Designing a nanobody against a BrnT family toxin

A glutamate on one strand of the Luteibacter BrnT family toxin lies at the centre of this binding site, with aromatic side chains nearby and another glutamate next door. The binder is a nanobody with three binding loops, CDR1 to CDR3. All structures and binding effects here are computed, not measured.

Target: MTGPRFEWDDEKARKNLSKHGITFTSAAEVFKDAWVLEEPDDRDYSEHRHIAIGVANRQTLFVVFTPRGESIRLISARKAARHEFTRYWNNRLLHA

Starting binder: QVQLQESGGGLVQAGGSLRVSCAASGRTISDFGNAWFRQAPGKEREFLAAMSVSGRTKYGDSVRGRFTISRDYAKNSVDLQLDGLRPEDTAVYYCAARPYYNRGISEEGMDYWGQGTQVTVSS

Structure prediction before any mutation:
């Protein structure tokens, strides 16, 4: 097994696709990005939600997830906002 | 709140292998970014390996290809497999965890530390 397994609620995935144009299968590809940034979700005081900022299908995405043992549960995915895009690419250019 | 406890240290001959484990209590180990460090007497603490919440790994240059970080979900531990050991790998090995981000893999970014386990490699 070379990477994590992914899970999600199918209704949330359909709503996410409708709202943001991003499938969760596409969003999962962010976790193959060697330069992915992972951060806790500042809005989640329990600290069980995390954010991944990375590239999938030539887009920089912002993905909310939570770890579930050997799996990653995807919660939402959208295109990175300008600040998030800049942070990802600055980090990648500095360390490339 | 999480408590970390290392185990698996000991004496091993050069060229040998050893597995050190870091068991977590209080929280699930995968809720954290995890890292291993070591410190030999009179030297600065050295980064060895890290695993992010999503399972991505990073290795220090001195141990790349010889050490492997992994999680054991059944034991709620983060483990470090030490292969090809050399006398210069002799040190106290520490595990550490951070609860919120994977920026910067330094001891300053770690919130929780274990007490350490001694690894001694003889010639």
């Amino acid at each position: 097994m070379t990477g994590p397994r992914f899970e999600w609620d199918d209704e949330k995935a359909r709503k996410n696709l409708s709202k943001h144009g991003i499938t969760f299968t596409s969003a999962a590809e962010v976790f193959k990005d060697a330069w992915v940034l992972e951060e806790p979700d500042d809005r989640d005081y329990s600290e069980h939600r995390h954010i991944a900022i990375g590239v999938a299908n030539r887009q920089t995405l912002f993905v909310v997830f939570t770890p579930r043992g050997e799996s990653i549960r995807l919660i939402s995915a959208r295109k990175a906002a300008r600040h998030e895009f800049t942070r990802y690419w600055n980090n990648r250019l500095l360390h490339a | 709140q999480v408590q970390l406890q290392e185990s698996g240290g000991g004496l091993v001959q050069a060229g040998g292998s050893l597995r050190v484990s870091c068991a977590a209590s209080g929280r699930t180990i995968s809720d954290f970014g995890n890292a291993w460090f070591r410190q030999a007497p009179g030297k600065e603490r050295e980064f060895l390996a890290a695993m992010s919440v999503s399972g991505r790994t990073k290795y220090g240059d001195s141990v790349r290809g010889r050490f492997t970080i992994s999680r054991d979900y059944a034991k709620n531990s983060v483990d470090l497999q030490l292969d090809g050991l050399r006398p210069e790998d002799t040190a106290v090995y520490y595990c550490a965890a951070r609860p919120y981000y994977n920026r910067g893999i330094s001891e300053e970014g770690m919130d929780y530390w274990g007490q350490g386990t001694q690894v001694t490699v003889s010639s």

Residues are numbered sequentially along each chain, without an antibody numbering scheme. Initially, binder Ser52, Val53 and Ser54 in CDR2 hydrogen-bond to that central glutamate, target Glu38. Mutations are always in the binder, and each mutant is compared with the parent, the best design so far.

1. Q: Ser30 in CDR1 grazes target Pro67, while Ser54 bonds to target Glu38 and rests against Phe31 and Phe65. What happens to predicted affinity with Ser30Tyr/Ser54Gln? A: It falls, and the parent stays. The mutant cannot be placed reliably on the target. Larger side chains may crowd a snug site, but neither mutation can be singled out.

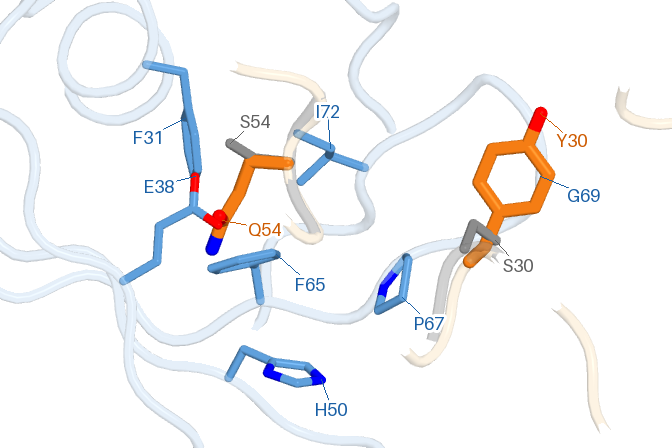
Ser30Tyr/Ser54Gln is laid onto the parent's pose near target Phe31, Glu38, Phe65 and Pro67, with old side chains gray, new ones orange and target residues blue. Throughout, dashed lines are the polar contacts of just the one model drawn; the text goes by what most predictions agree on, which may be fewer bonds.

2. Q: Arg56 in CDR2 hydrogen-bonds to the target's Phe31 backbone and touches Ala34, while Tyr100 in CDR3 lies against target Pro40. Does Arg56His/Tyr100Leu reduce predicted binding? A: No, binding holds, and the parent is kept. His56 preserves the bond and meets target Val36, while Leu100 only brushes Pro40. Neither original side chain seems essential, though opposing effects could cancel.

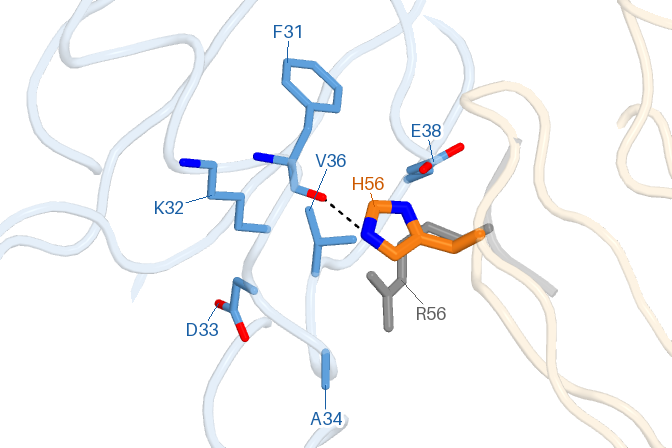
Arg56His is shown with target Phe31, Ala34 and Val36.

3. Q: Tyr101 in CDR3 leans on target Glu39. Could Tyr101Trp give a tighter predicted hold? A: Yes, and this mutant becomes the parent. Trp101 lies against target Glu38, and their backbones hydrogen-bond. Binder Arg56, Pro99 and Arg103 also gain contacts, so the larger ring may help seat the loops.

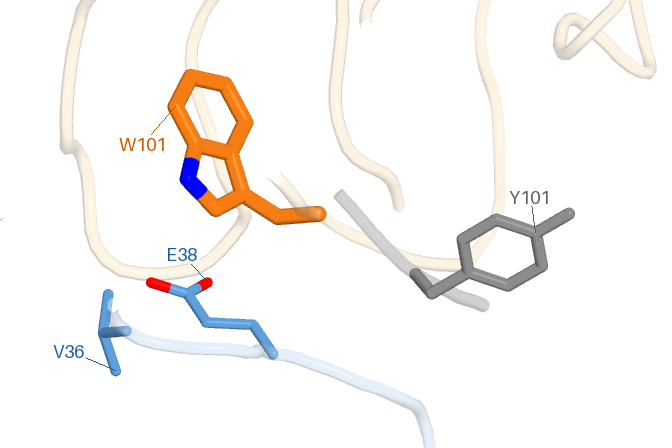
Tyr101Trp is shown with target Val36 and Glu38, the old binder laid onto the new pose.

4. Q: Arg103 in CDR3 touches target Trp35 and His95. Briefly: Arg103Pro and predicted binding? A: It improves, and Pro103 is carried forward. Proline keeps the Trp35 contact but leaves His95, while binder Arg27 gains a salt bridge to target Glu47. Proline's nonpolar ring suits an aromatic neighbour and may steady the loop.

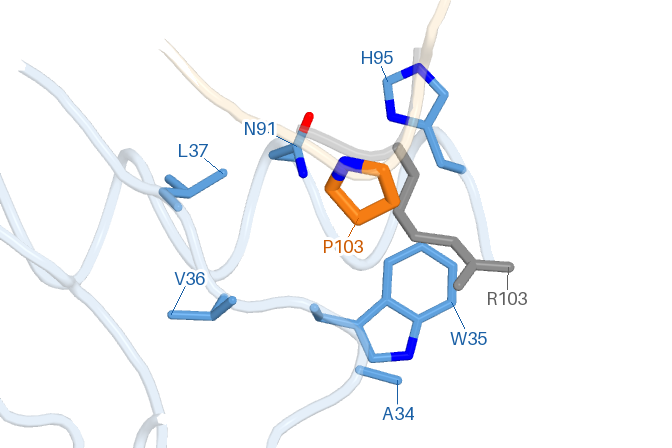
Arg103Pro is shown with target Trp35, Val36 and His95.

5. Q: Ser30 sits at the edge of the interface, just reaching target Pro67. Would Ser30Arg be preferred over the parent? A: No, neither is predicted to bind better, so Ser30 stays. Arg30 makes a backbone hydrogen bond to target His50, but binder Arg27 loses its salt bridge and Arg56 its bond to target Lys32. Gains and losses may balance.

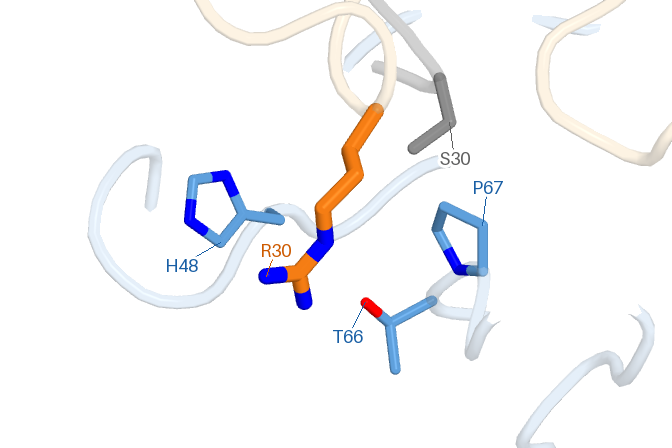
Ser30Arg is shown with target His48, Thr66 and Pro67.

6. Q: The hydroxyl of Ser52 hydrogen-bonds to target Glu38. What happens to predicted affinity with Ser52Phe? A: It falls sharply, and the mutant is dropped. No dependable binding arrangement emerges. Phenylalanine cannot donate the side-chain bond, and its ring is probably too large for the space.

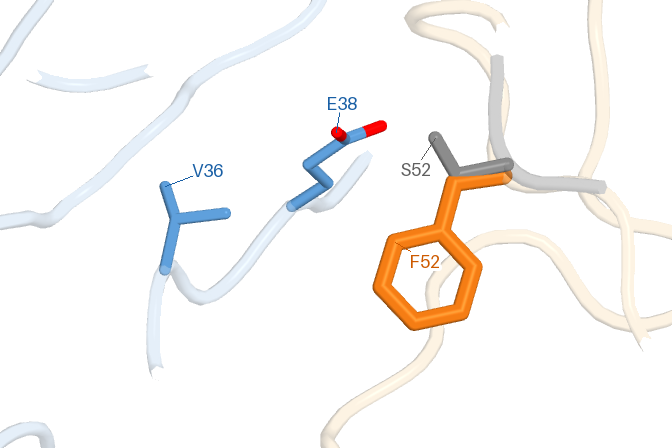
Ser52Phe is shown with target Val36 and Glu38.

7. Q: Arg56 now bonds to the target backbone at Phe31, Lys32 and Asp33, and Tyr100 rests on target Glu39. Does Arg56Lys/Tyr100Arg reduce predicted binding? A: No, it increases it greatly, making this the new parent. Lys56 keeps the Phe31 and Asp33 bonds and touches Val36. Arg100 forms a salt bridge with Glu39, despite the like charge of nearby target Arg87. Binder Asp31 gains a bond to target His50, and binder Asn102 engages target Leu37 and Asn91. The charge pairing is a plausible cause, but neither mutation is tested alone.

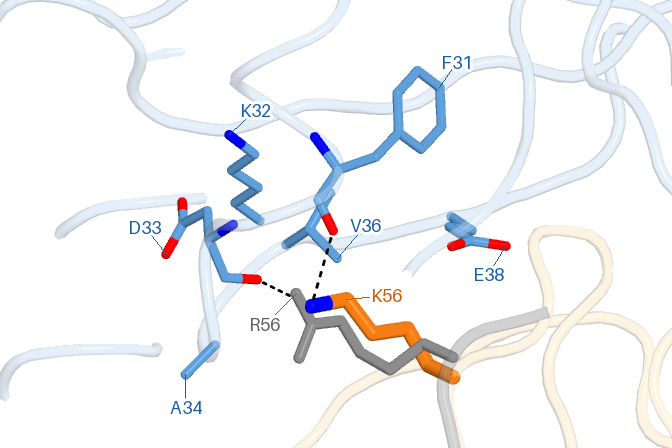
Arg56Lys is shown with target Phe31, Lys32, Asp33 and Val36.

8. Q: Neither Asn34 in CDR1 nor Lys58 in CDR2 keeps steady contact with the target. Could Asn34Met/Lys58Leu tighten the predicted hold? A: No, the hold is much looser, and the parent stays. The new residues also stay clear of the target, so direct contacts do not explain this. Binder Asp31 loses its His50 bond and Asn102 its Leu37 contact, suggesting a shift in the loops.

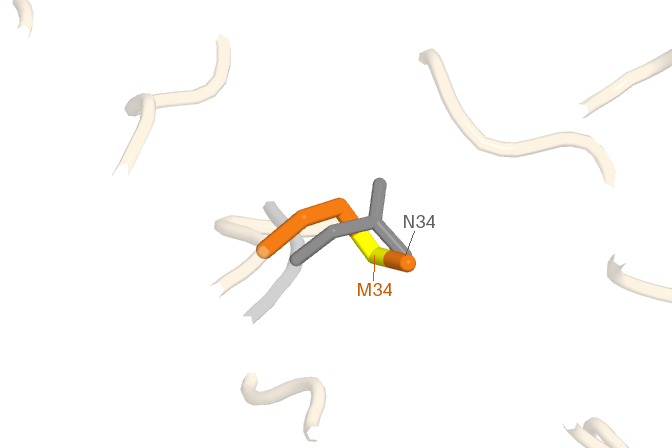
Asn34Met is shown, with no target residue close enough to draw.

9. Q: Asp31 in CDR1 touches target His48 and bonds through its backbone to His50. Asn102 in CDR3 touches target Leu37 and bonds to Asn91. Briefly: Asp31Asn/Asn102Ser and predicted binding? A: It is badly impaired, so both originals remain. The replacements only skim the target, and binder Gly104 loses its bond to target His95. Both loops seem to loosen, though the pair does not show which mutation is responsible.

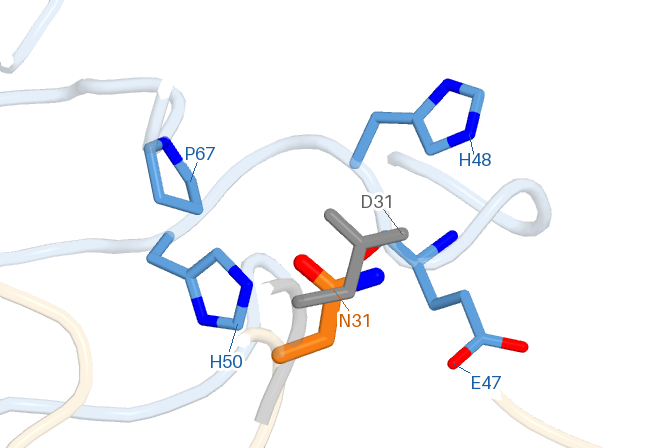
Asp31Asn is shown with target Glu47, His48, His50 and Pro67.

10. Q: Trp101 covers target Val36 and Glu38, bonding to the latter's backbone. Would the reversion Trp101Tyr be preferred over the parent? A: No, the parent is predicted to bind better and is kept. Tyrosine retains the Glu38 contact and backbone bond but loses Val36. Tryptophan's advantage therefore probably lies in its broader ring, since either residue can make the bond.

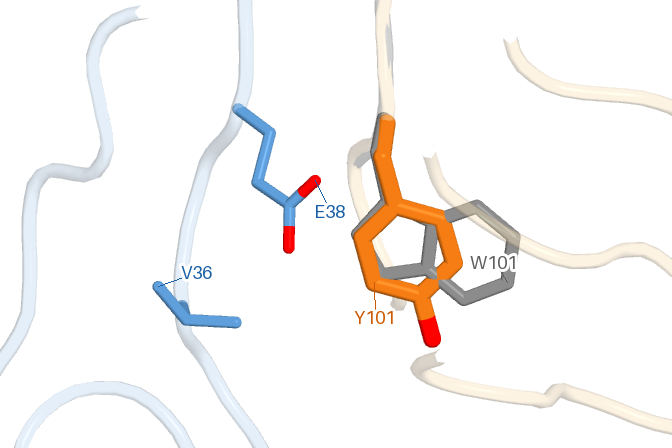
Trp101Tyr is shown with target Val36 and Glu38.

11. Q: Gly55 in CDR2 has no lasting target contact. What happens to predicted affinity with Gly55Arg? A: It holds steady, and Gly55 stays. Arg55 reaches target Glu70 without forming a salt bridge, and binder Arg27 pairs with target Glu47 again. These peripheral contacts apparently add little.

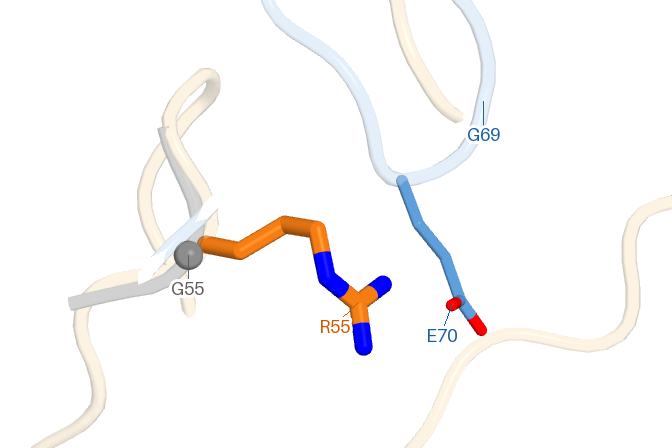
Gly55Arg is shown with target Gly69 and Glu70.

12. Q: Asn102 links target Leu37, on the strand, with Asn91, on a helix. Does Asn102Ser alone reduce predicted binding? A: Yes, severely, and the parent stands. Serine makes only glancing contact, and the bonds from binder Asp31 and Gly104 disappear. It is probably too short to span the gap. This mutation could account for the loss in mutant 9, leaving the effect of Asp31Asn unknown.

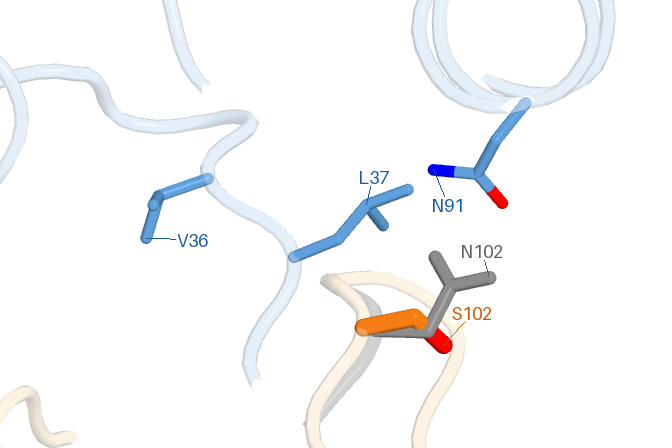
Asn102Ser is shown with target Val36, Leu37 and Asn91.

13. Q: The backbone of Gly104 in CDR3 hydrogen-bonds to target His95. Could Gly104Pro give a tighter predicted hold? A: No, a far looser one, so glycine remains. Pro104 touches His95 without bonding. Binder Pro103 gains a bond to target Asn91, but Asn102 loses its own. Proline lacks a backbone NH and restricts the chain, which probably reshapes this turn.

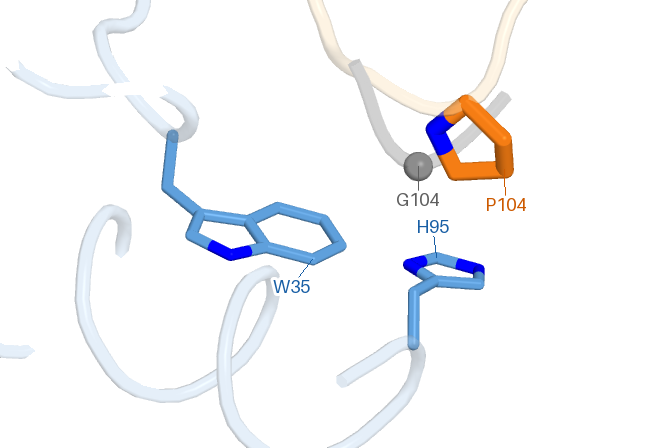
Gly104Pro is shown with target Trp35 and His95.

14. Q: Gly55 stays off the target, and Pro99 in CDR3 lightly brushes target Glu38, Glu39 and Pro40. Briefly: Gly55Arg/Pro99Tyr and predicted binding? A: It is impaired, and the pair is dropped. Arg55 meets target Glu70 and Tyr99 settles against Pro40, but binder Asp31 and Lys56 lose bonds to target His50 and Asp33. Since Gly55Arg alone is neutral, Pro99Tyr is the likelier cause.

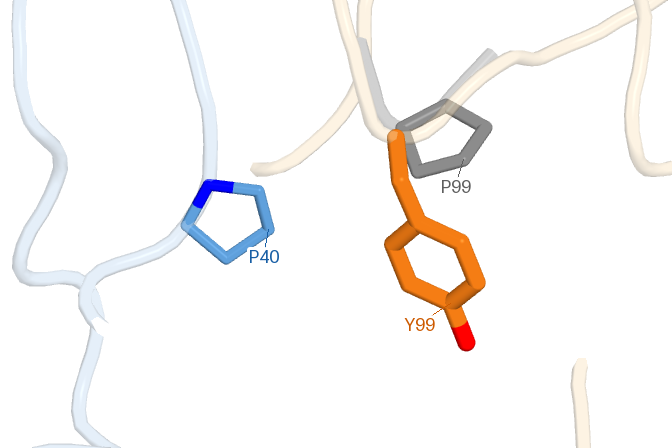
Pro99Tyr is shown with target Pro40.

15. Q: Ser52 still donates its hydrogen bond to target Glu38. Would Ser52Thr be preferred over the parent? A: No, the parent is predicted to bind far better and stays. Threonine keeps the bond, yet binder Asp31 and Lys56 lose theirs to target His50 and Asp33. A hydroxyl is evidently not enough, and the extra methyl may displace the loop.

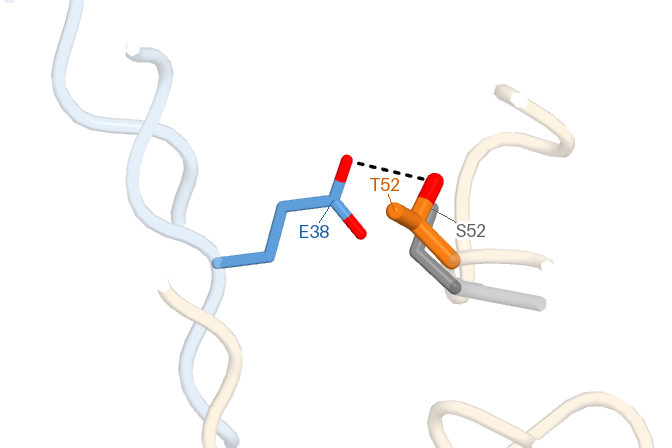
Ser52Thr is shown with target Glu38.

16. Q: Pro99 only just reaches the target strand from Glu38 to Pro40. What happens to predicted affinity with Pro99Tyr alone? A: It falls, and Pro99 is retained. Tyrosine gains contact with target Pro40, but binder Asn102 lets go of target Leu37 and Asn91, and Asp31 loses its bond. Proline may matter more for shaping CDR3 than for touching the target.

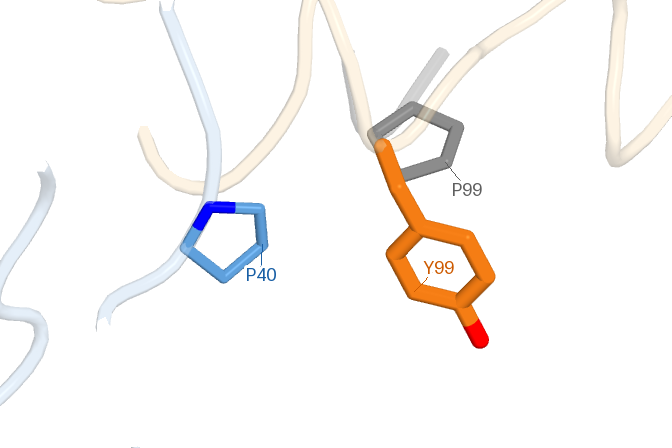
Pro99Tyr is shown beside target Pro40.

17. Q: Pro99 skims the target strand, and Gly104 bonds to target His95. Does Pro99Tyr/Gly104Pro reduce predicted binding? A: Yes, and the parent is unchanged. The new rings touch target Pro40 and His95, while the Asn91 bond again passes from binder Asn102 to Pro103. The loss is milder than with Gly104Pro alone, which the contacts do not explain.

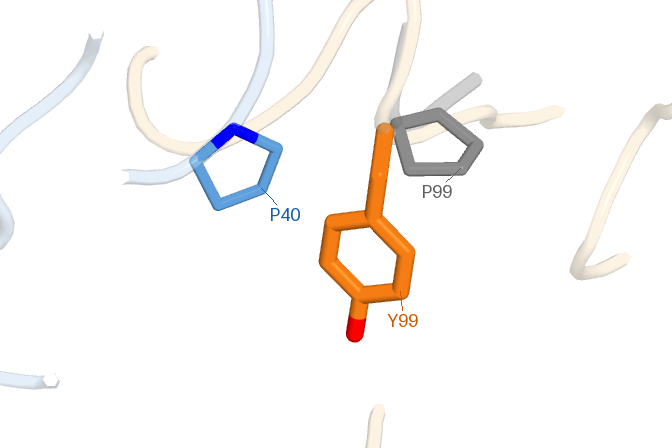
Pro99Tyr from this double mutant is shown with target Pro40.

18. Q: Ser52 bonds to target Glu38, and Gly104 to target His95. Could Ser52Asp/Gly104Arg tighten the predicted hold? A: No, it is much looser, and the mutant is set aside. Its position on the target is uncertain. Aspartate would put a negative charge beside Glu38, and arginine may crowd the turn, but their effects cannot be separated.

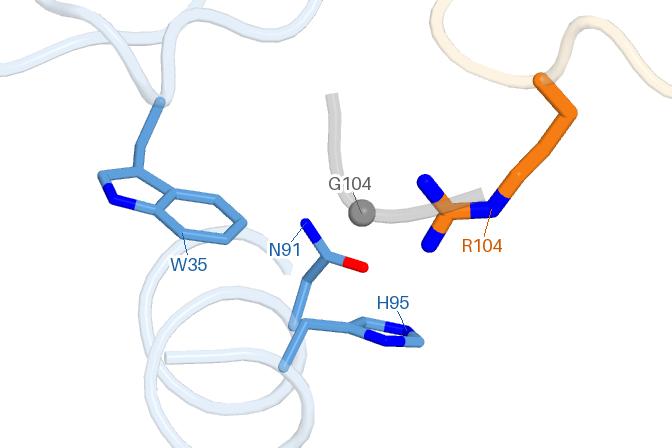
Gly104Arg is laid onto the parent's pose near target Trp35, Asn91 and His95.

The best design is mutant 7, which carries Arg56Lys/Tyr100Arg/Trp101 in place of Tyr101/Arg103Pro, written in full as Arg56Lys/Tyr100Arg/Tyr101Trp/Arg103Pro. It is predicted to bind far better than the starting nanobody, with a confidently modelled interface.

Final binder: QVQLQESGGGLVQAGGSLRVSCAASGRTISDFGNAWFRQAPGKEREFLAAMSVSGKTKYGDSVRGRFTISRDYAKNSVDLQLDGLRPEDTAVYYCAARPRWNPGISEEGMDYWGQGTQVTVSS

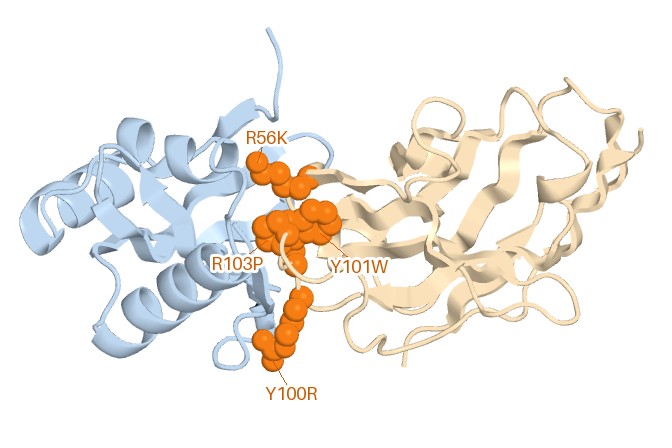
The final complex shows the target in pale blue, the binder in pale orange and the changed side chains as orange spheres.

The predictions favor a binder that grips target Glu38 from both CDR2 and CDR3. In CDR2, that means a small, unbranched hydroxyl at position 52, with Val53 and Ser54 bonding to Glu38 and fitting against the neighbouring aromatic residues. In CDR3, they favor tryptophan at 101 over target Val36 and Glu38, asparagine at 102 reaching Leu37 and Asn91, proline at 103 against Trp35, and glycine at 104 beside His95. Lys56 and Arg100 are favored as a pair, offering positive side chains to the target's Phe31 and Asp33 backbone and to Glu39. Binder Asp31 and framework Tyr73 hold the edges, at target His48 and His50 and at Gly69 and Glu70.

The predictions argue against extra bulk at binder position 52, a shorter side chain at 102, tyrosine at 99 and proline at 104. Arginine at 30 or 55 brings no expected gain, and even residues away from the target, such as Asn34 and Lys58 together, deserve care. An added contact seems worthwhile here only when the surrounding hydrogen bonds largely survive it.